Nanobody mutations against a cyanobacterial PIN domain protein

The target is a putative nucleic acid-binding protein with a PIN domain, from Cyanophyceae.

Target sequence: MSVKFLLDTNIISESIKLQPSDIFLAHFRQNLEESAIASVTWHELLYGLYRLPESRRKRTLSDYLTQVIQDKTLILPYCHAAAEWFAAERARLSALGRMPSYPDGQIAAIAKVHNLILVTRNVSDYADFDGLTIENWFV

Starting nanobody, numbered sequentially along the chain: QLQLVESGGGLVQAGGSMRLSCAASGSNDYFPMGWHRQAPGKQRELVAAILYGFPVYDDSVKGRFTISRDNTKNTVYLQMNSLKVEDTAVYYCARGDYDDDSDGEYWGQGTQVTVSS

Predicted complex (target, then binder):
Amino acid sequence: MSVKFLLDTNIISESIKLQPSDIFLAHFRQNLEESAIASVTWHELLYGLYRLPESRRKRTLSDYLTQVIQDKTLILPYCHAAAEWFAAERARLSALGRMPSYPDGQIAAIAKVHNLILVTRNVSDYADFDGLTIENWFV
Amino acid sequence: QLQLVESGGGLVQAGGSMRLSCAASGSNDYFPMGWHRQAPGKQRELVAAILYGFPVYDDSVKGRFTISRDNTKNTVYLQMNSLKVEDTAVYYCARGDYDDDSDGEYWGQGTQVTVSS
């Protein structure tokens, strides 16, 4: 398996919108099988699903998450190495007054320790992290 | 008001092929669309769907059925090859393009597919 990308949560959310960008969809469909998501992203997706009342929308989303996202991506844990990297990075950024959110820090750390390209719509949320390669699939 | 119109059903011999079509009226959206079937005395079950651009299939039809979508016509097709008597059912087109508060699923009226031995 050759994984190149780590997709943040908003990338998965965009894939289920009524009118997703055609540019985004082309990237997403082309690269999904070479992509991973962080365990915290998977947590957020499942939490969003489990909050929904029983409905056709919930069943459709459940099928999408299991048969497409879980089937075609690698779900990566917040491992020991990621925790060490983020601890140092969080301390550095805190000293600059630029403390990242804990979920964003976990996502960045997983991307860093696996040498993955972090794919996000919100490039500015990750711009302060050292050594990340970031792509925005909406351009 | 969204309407789903199925076509293409009928009688076919086992081993044969058939193509179902489902045209949706209204706006051309990326909402999931697909096919369910109901055999006599059975509950309605998923056959195939396109979920946000990705086809998914029930295990019983994988490799034999292909779902596709023509976004310019807002139409979903089900190509059914290597048909078996067990595929005999009423096939319903469905669309899940609603708000999460909706009680309703949009269903077509169904089209009979009969596979004879």
């Amino acid at each position: 398996m050759s994984v190149k990308f780590l997709l943040d949560t908003n990338i998965i959310s965009e894939s289920i919108k009524l009118q997703p960008s055609d540019i985004f969809l082309a990237h997403f469909r082309q690269n999904l099988e070479e992509s991973a998501i962080a365990s915290v992203t998977w947590h957020e997706l499942l939490y969003g699903l489990y909050r929904l009342p029983e409905s056709r929308r919930k069943r459709t989303l459940s099928d999408y998450l299991t048969q497409v996202i879980q089937d075609k991506t690698l779900i990566l844990p917040y491992c020991h190495a990621a925790a060490e990297w983020f601890a140092a990075e969080r301390a550095r950024l805190s000293a600059l007054g630029r403390m990242p959110s804990y979920p964003d820090g976990q996502i960045a750390a997983i991307a860093k320790v696996h040498n993955l390209i972090l794919v996000t719509r919100n490039v500015s949320d990750y711009a302060d992290f050292d050594g990340l390669t970031i792509e925005n699939w909406f351009v | 008001q969204l309407q789903l119109v199925e076509s293409g059903g009928g009688l076919v011999q086992a081993g044969g092929s058939m193509r179902l079509s489902c045209a949706a009226s209204g706006s051309n959206d990326y909402f999931p669309m697909g096919w369910h079937r109901q055999a006599p005395g059975k509950q309605r079950e998923l056959v195939a769907a396109i979920l946000y651009g990705f086809p998914v299939y029930d295990d019983s039809v994988k490799g034999r059925f292909t779902i596709s979508r023509d976004n310019t016509k807002n139409t979903v097709y089900l190509q059914m090859n290597s048909l078996k008597v067990e595929d005999t059912a009423v096939y319903y087109c469905a669309r899940g393009d609603y708000d999460d508060d909706s009680d309703g699923e949009y269903w077509g009226q169904g089209t009979q597919v009969t596979v004879s031995s």

Every structure and binding outcome here is a prediction from a modeled interface, not a measurement.

1. What happens with alanine in place of Tyr30 in the binder's CDR1 and valine in place of Tyr52 in CDR2? Result: Predicted binding is weaker than for the starting design, which remains the baseline. Tyr30 rests against target Pro20 and Leu25, and Tyr52 against target Ile16, Thr60 and Tyr64. The mutant cannot be placed reliably, but smaller side chains would probably cover less of this largely nonpolar surface.

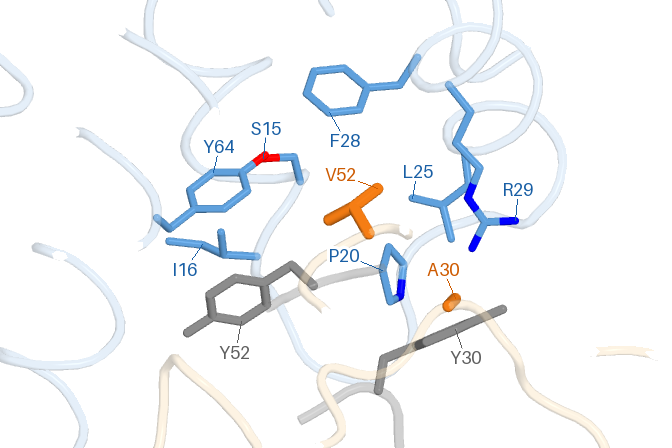
Alanine for Tyr30 and valine for Tyr52 near target Ile16, Pro20, Leu25 and Tyr64, with old side chains gray, new ones orange and target residues blue. Each close-up shows one of several predicted models, with close polar atoms joined by dashes; only those that persist from model to model count as bonds in the text.

2. How does the binder fare with threonine in place of Asn28 and arginine in place of Pro32, both in CDR1? Result: It underperforms the baseline in silico. Asn28 only grazes target Gln19, while Pro32 sits against target Thr60. The mutant's binding position is uncertain, though a new positive charge may be unwelcome near the target's Arg56, Arg57 and Arg59.

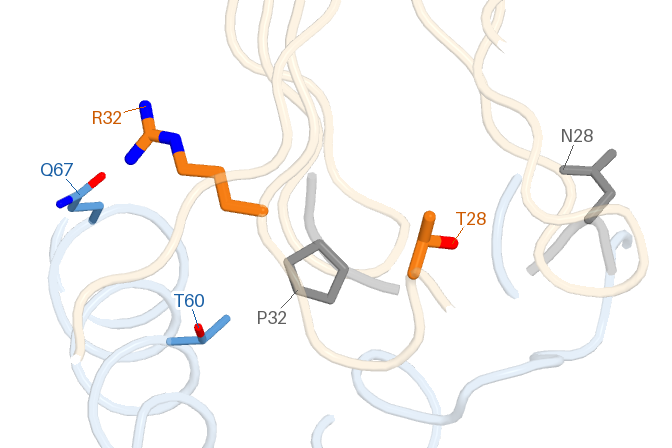
Threonine for Asn28 and arginine for Pro32, with target Thr60 and Gln67.

3. What follows from glutamine in place of Gly96 and leucine in place of Asp100, both in CDR3? Result: Predicted binding is stronger, and both mutations enter the baseline. Gly96 merely brushes target Arg56, whereas Gln96 forms a backbone hydrogen bond to target Thr60. Position 100 goes from a faint touch on target Arg57 to no stable contact, and binder Glu105 loses its salt bridge to target Arg59. The new hydrogen bond may outweigh these losses, but neither mutation is tested alone.

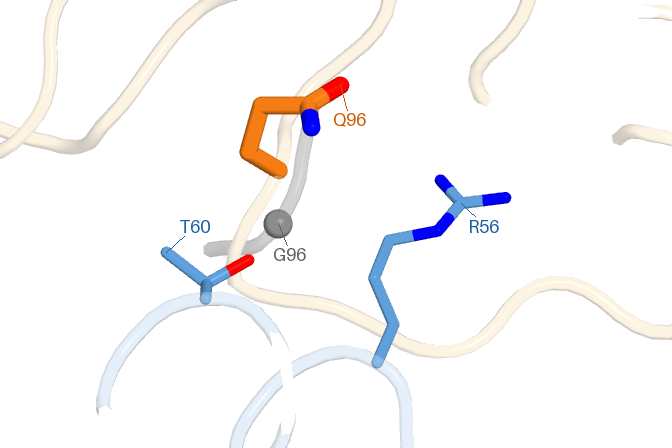
Glutamine for Gly96, with target Arg56 and Thr60.

4. What is the effect of isoleucine in place of both Leu51 and Val56 in CDR2? Result: The pair is expected to reduce affinity. Position 51 keeps target Tyr64 but gives up Asp63, which position 56 now touches along with Gln67. The binder shifts: Pro32 leaves target Thr60, and Tyr52 trades target Tyr64 for Ser15, Pro20 and a hydrogen bond to the Lys17 backbone. Side-chain shape seems to matter here even when hydrophobic character is preserved.

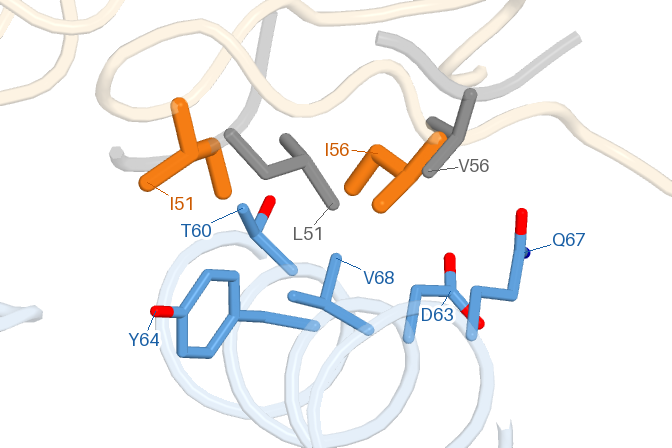
Isoleucine for Leu51 and Val56, with target Asp63, Tyr64 and Gln67.

5. How does a mutant with phenylalanine in place of both Tyr30 in CDR1 and Tyr98 in CDR3 compare? Result: It is far inferior by the score. In the baseline, Tyr30 touches target Pro20, hydrogen-bonds to Arg29 and pairs backbone to backbone with Leu18, while the Tyr98 backbone bonds to target Arg56. No dependable complex emerges for the mutant. Phenylalanine lacks the hydroxyl, so losing the Arg29 bond is one possible cause.

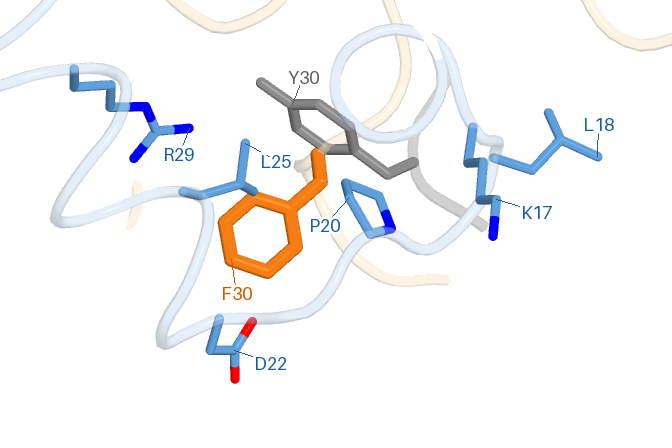
Phenylalanine for Tyr30, with target Leu18, Pro20 and Arg29.

6. What do alanine in place of Gln96 and proline in place of Asp101 do in CDR3? Result: Predicted binding is weaker. Position 96 exchanges its backbone hydrogen bond to target Thr60 for packing against Arg56, and position 101 has no lasting target contact before or after. Alanine retains the same backbone groups, so the lost bond may reflect an altered loop shape, perhaps imposed by the rigid proline.

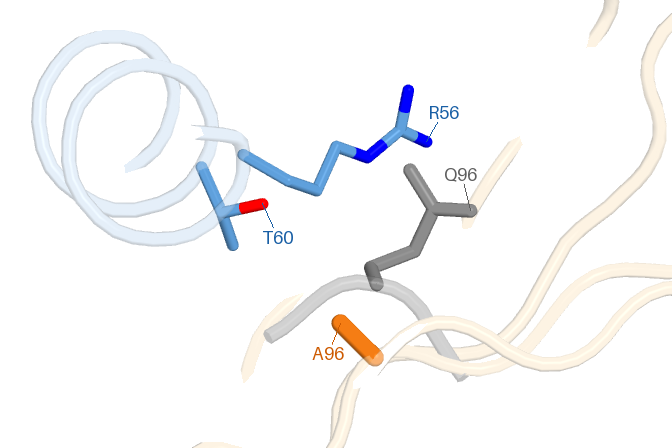
Alanine for Gln96, with target Arg56 and Thr60.

7. What comes of tyrosine in place of Pro32 in CDR1 and aspartate in place of Leu100 in CDR3? Result: This mutant outperforms the baseline in silico and replaces it. Tyr32 keeps the contact with target Thr60, and the restored Asp100 makes a backbone hydrogen bond to target Arg57. The binder resettles, bringing Phe31 against target Arg57 and Thr60 but also its framework Arg69 near the like-charged target Arg29. Binder Tyr30, Phe54 and Trp107 lose target Pro20, Lys72 and Arg56, respectively. An acidic residue plausibly suits this basic patch, although either mutation could drive the gain.

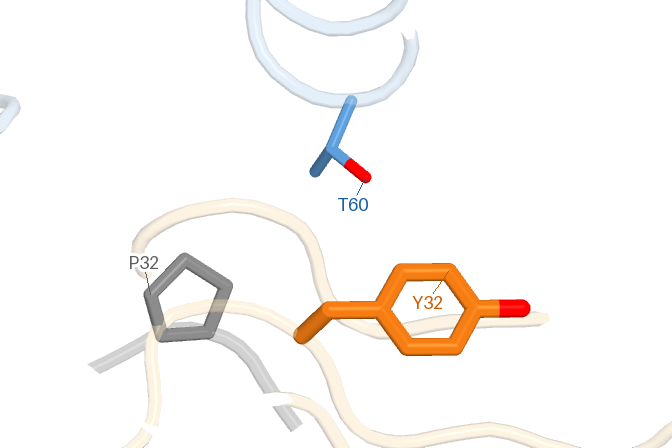
Tyrosine for Pro32, with target Thr60.

8. What happens with valine in place of Asp29 in CDR1 and tyrosine in place of Glu105 in CDR3? Result: These mutations are expected to reduce affinity. Position 29 touches target Leu18 either way. Tyr105 still lies against target Arg56 but cannot form glutamate's salt bridge, and binder Asp103 loses a hydrogen bond to the target Arg57 backbone. Added packing between binder Gln96 and Arg56 apparently fails to replace those polar links.

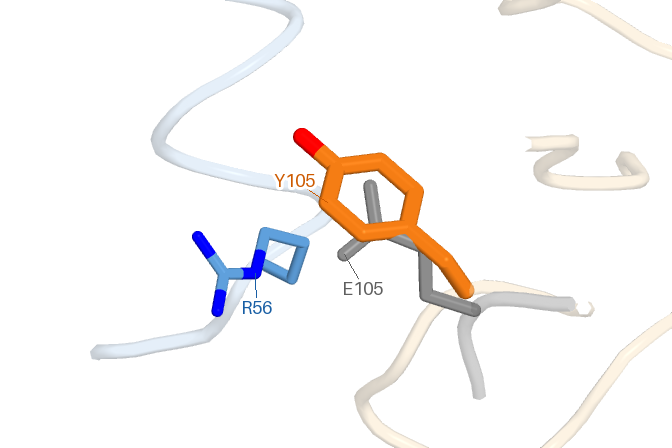
Tyrosine for Glu105, with target Arg56.

9. How does the design respond to phenylalanine in place of Leu51 in CDR2 and methionine in place of Asp103 in CDR3? Result: Predicted binding is much weaker. Leu51 fits against target Asp63 and Tyr64, while Asp103 touches target Ser55 and Arg56 and hydrogen-bonds to the backbone of Arg56 and Arg57. The mutant has no trustworthy bound model. The ring may crowd the target helix, and methionine is a poor substitute for a hydrogen-bonding carboxylate.

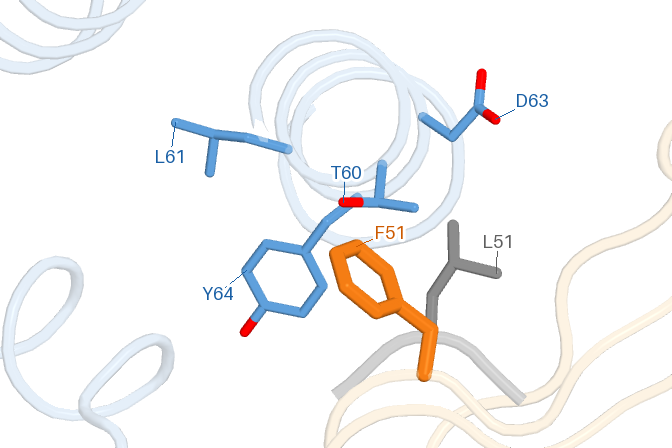
Phenylalanine for Leu51, with target Thr60, Asp63 and Tyr64.

10. What about aspartate in place of Phe31 in CDR1 and asparagine in place of Val56 in CDR2? Result: In silico, the mutant underperforms by a wide margin. Phe31 lies against target Arg57 and Thr60, and Val56 against target Gln67. Where the replacements would sit is unresolved. Both remove nonpolar surface, which suggests that adding a negative charge near Arg57 is not enough to offset lost packing.

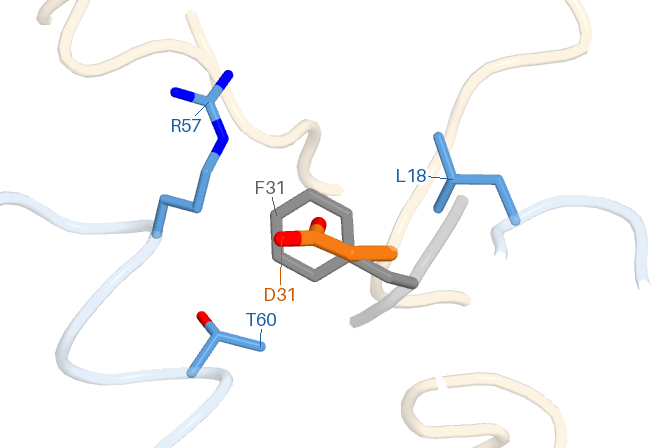
Aspartate for Phe31, with target Leu18, Arg57 and Thr60.

11. What does arginine in place of both Leu51 and Phe54 do in CDR2? Result: By the score, this mutant is greatly inferior. Phe54 occupies a hydrophobic patch formed by target Phe28, Leu32, Tyr64 and Val68, and Leu51 also meets Tyr64. The mutant's placement is too uncertain to assign contacts, but burying charged groups against this surface would probably be costly.

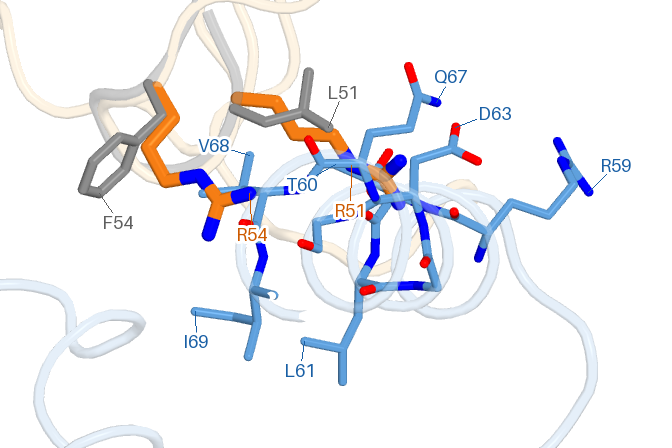
Arginine for Leu51 and Phe54, overlaid on the baseline pose, with target Asp63, Tyr64 and Val68.

12. How do glycine in place of Gln96 and phenylalanine in place of Tyr98, both in CDR3, affect the design? Result: Predicted binding is essentially unchanged, and the baseline stays. Gly96 loses the hydrogen bond to target Thr60 and just skims Arg56. Phe98 keeps its packing with target Lys17 and Leu18 and its backbone bond to Arg57, but loses contact with Ile16 and the bonds to the Ile16 and Lys17 backbone. Binder Asp103 also releases Arg56. New packing may compensate, as binder Phe31 and Tyr32 reach Arg56 and Leu51 reaches Thr60. This tolerance hints that position 30 caused the drop in mutant 5, though the baseline there differs.

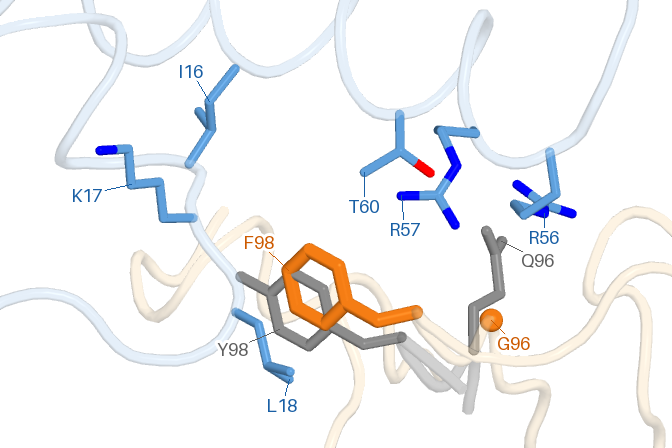
Glycine for Gln96 and phenylalanine for Tyr98, with target Ile16, Lys17, Leu18 and Thr60.

13. What follows from leucine in place of both Phe54 in CDR2 and Tyr98 in CDR3? Result: The combination is expected to reduce affinity sharply. It removes one ring from the target patch around Phe28 and Tyr64 and another from target Ile16, Lys17 and Leu18, and no reliable arrangement is found for the complex. Leucine is hydrophobic too, so ring size or flatness may matter at one or both sites.

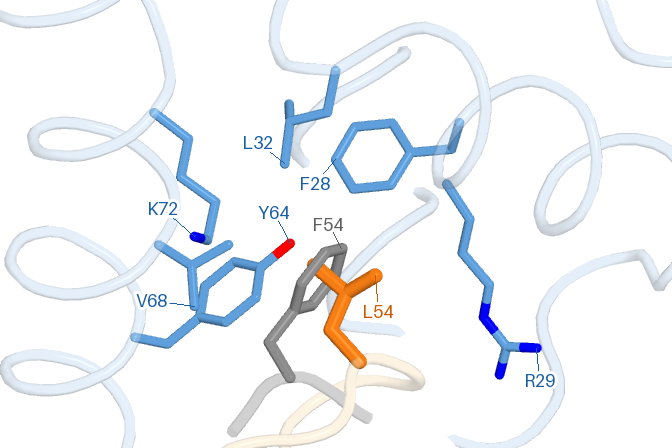
Leucine for Phe54, with target Phe28, Leu32, Tyr64 and Val68.

14. How does the binder fare with phenylalanine in place of Tyr52 and isoleucine in place of Val56 in CDR2? Result: It is inferior to the baseline by the score. Phe52 retains target Ile16, Leu61 and Tyr64 and adds Thr60, Ile56 still meets target Gln67, and binder Gln96 gains packing with target Arg56. The contacts do not explain the decline.

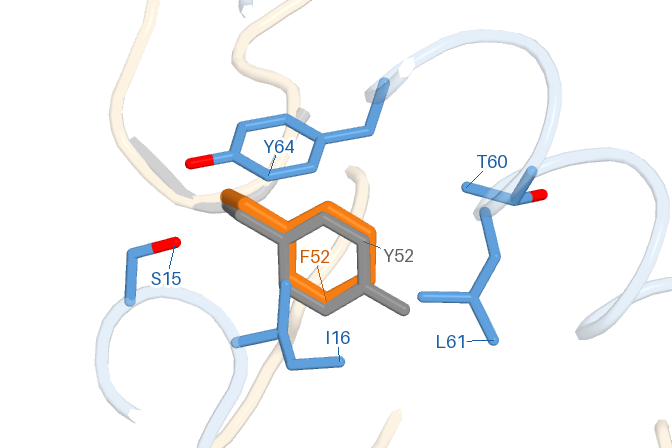
Phenylalanine for Tyr52, with target Ile16, Thr60, Leu61 and Tyr64.

15. What is the effect of histidine in place of Leu51 and leucine in place of Phe54 in CDR2? Result: Predicted binding is far weaker. His51 keeps target Asp63 and Tyr64, and also touches Thr60 and hydrogen-bonds to its backbone. Leu54 holds target Phe28 and Tyr64 and picks up Arg29, but no longer reaches Leu32 or Val68. Poorer filling of the hydrophobic patch, the cost of burying a polar histidine, or both could be responsible.

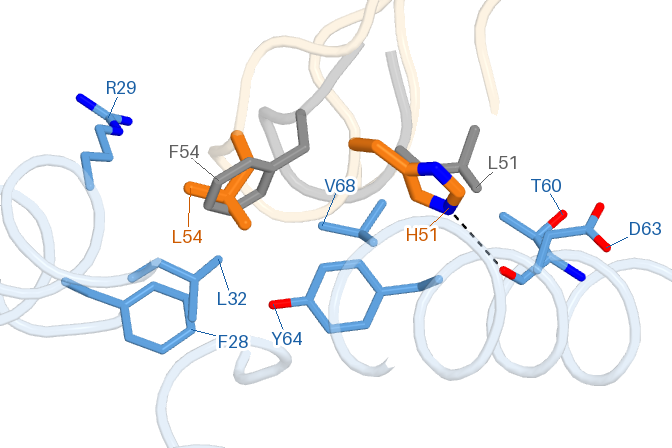
Histidine for Leu51 and leucine for Phe54, with target Phe28, Leu32, Thr60, Tyr64 and Val68.

16. What happens with methionine in place of Tyr52 in CDR2 and tyrosine in place of Glu105 in CDR3? Result: The mutant heavily underperforms in silico. Its contacts cannot be assigned with confidence, but it lacks both the ring that meets target Ile16, Leu61 and Tyr64 and the charge that pairs with target Arg56. Mutant 8 also carries Tyr105 and falls less, suggesting that flexible methionine adds a penalty of its own.

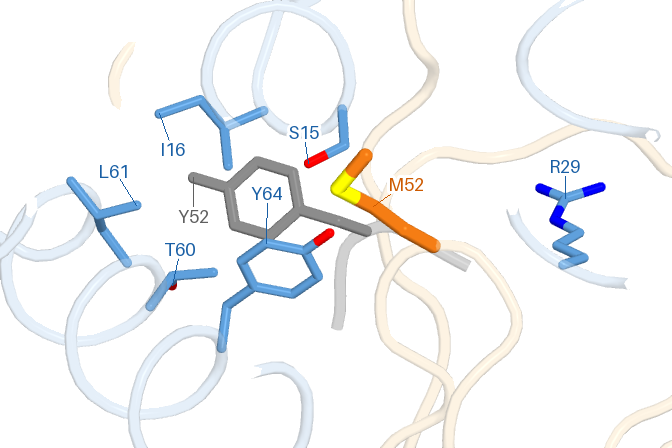
Methionine for Tyr52, with target Ile16, Leu61 and Tyr64.

The best design overall is mutant 7, which differs from the start by tyrosine in place of Pro32 and glutamine in place of Gly96. Its predicted binding is much stronger than the starting design's, and its interface is modeled with moderate confidence.

Final sequence: QLQLVESGGGLVQAGGSMRLSCAASGSNDYFYMGWHRQAPGKQRELVAAILYGFPVYDDSVKGRFTISRDNTKNTVYLQMNSLKVEDTAVYYCARQDYDDDSDGEYWGQGTQVTVSS

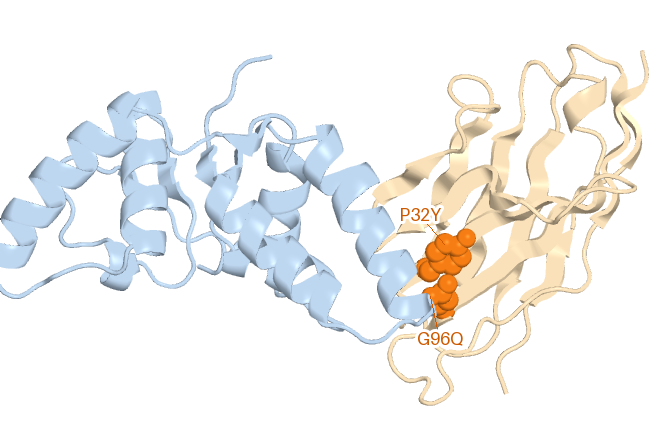
The whole final complex, with the target pale blue, the binder pale orange and the changed side chains, Tyr32 and Gln96, as orange spheres.

Because the mutations come in pairs, what the target wants at each position is an inference. In CDR2, the predictions favor closely fitted packing against the target's helices: an aromatic Phe54 on target Phe28, Leu32, Tyr64 and Val68, Tyr52 on target Ile16, Leu61 and Tyr64, and aliphatic Leu51 and Val56 alongside. In CDR1 they favor aromatic Phe31 and Tyr32 around target Thr60, with Tyr30 retained.

In CDR3, the predictions favor acidic, hydrogen-bonding residues facing target Arg56 and Arg57. Glu105 supplies a salt bridge, Asp103 bonds to the target backbone, and Asp97 and Asp100 bond through their own backbones. Gln96 and Tyr98 add hydrogen bonds, although glycine and phenylalanine together do about as well there. The changes to avoid, going by these predictions, are shrinking the interface aromatics, putting polar or charged groups at the nonpolar packing positions, and removing the acids at 103 and 105. Even conservative swaps in CDR2 are expected to reduce affinity.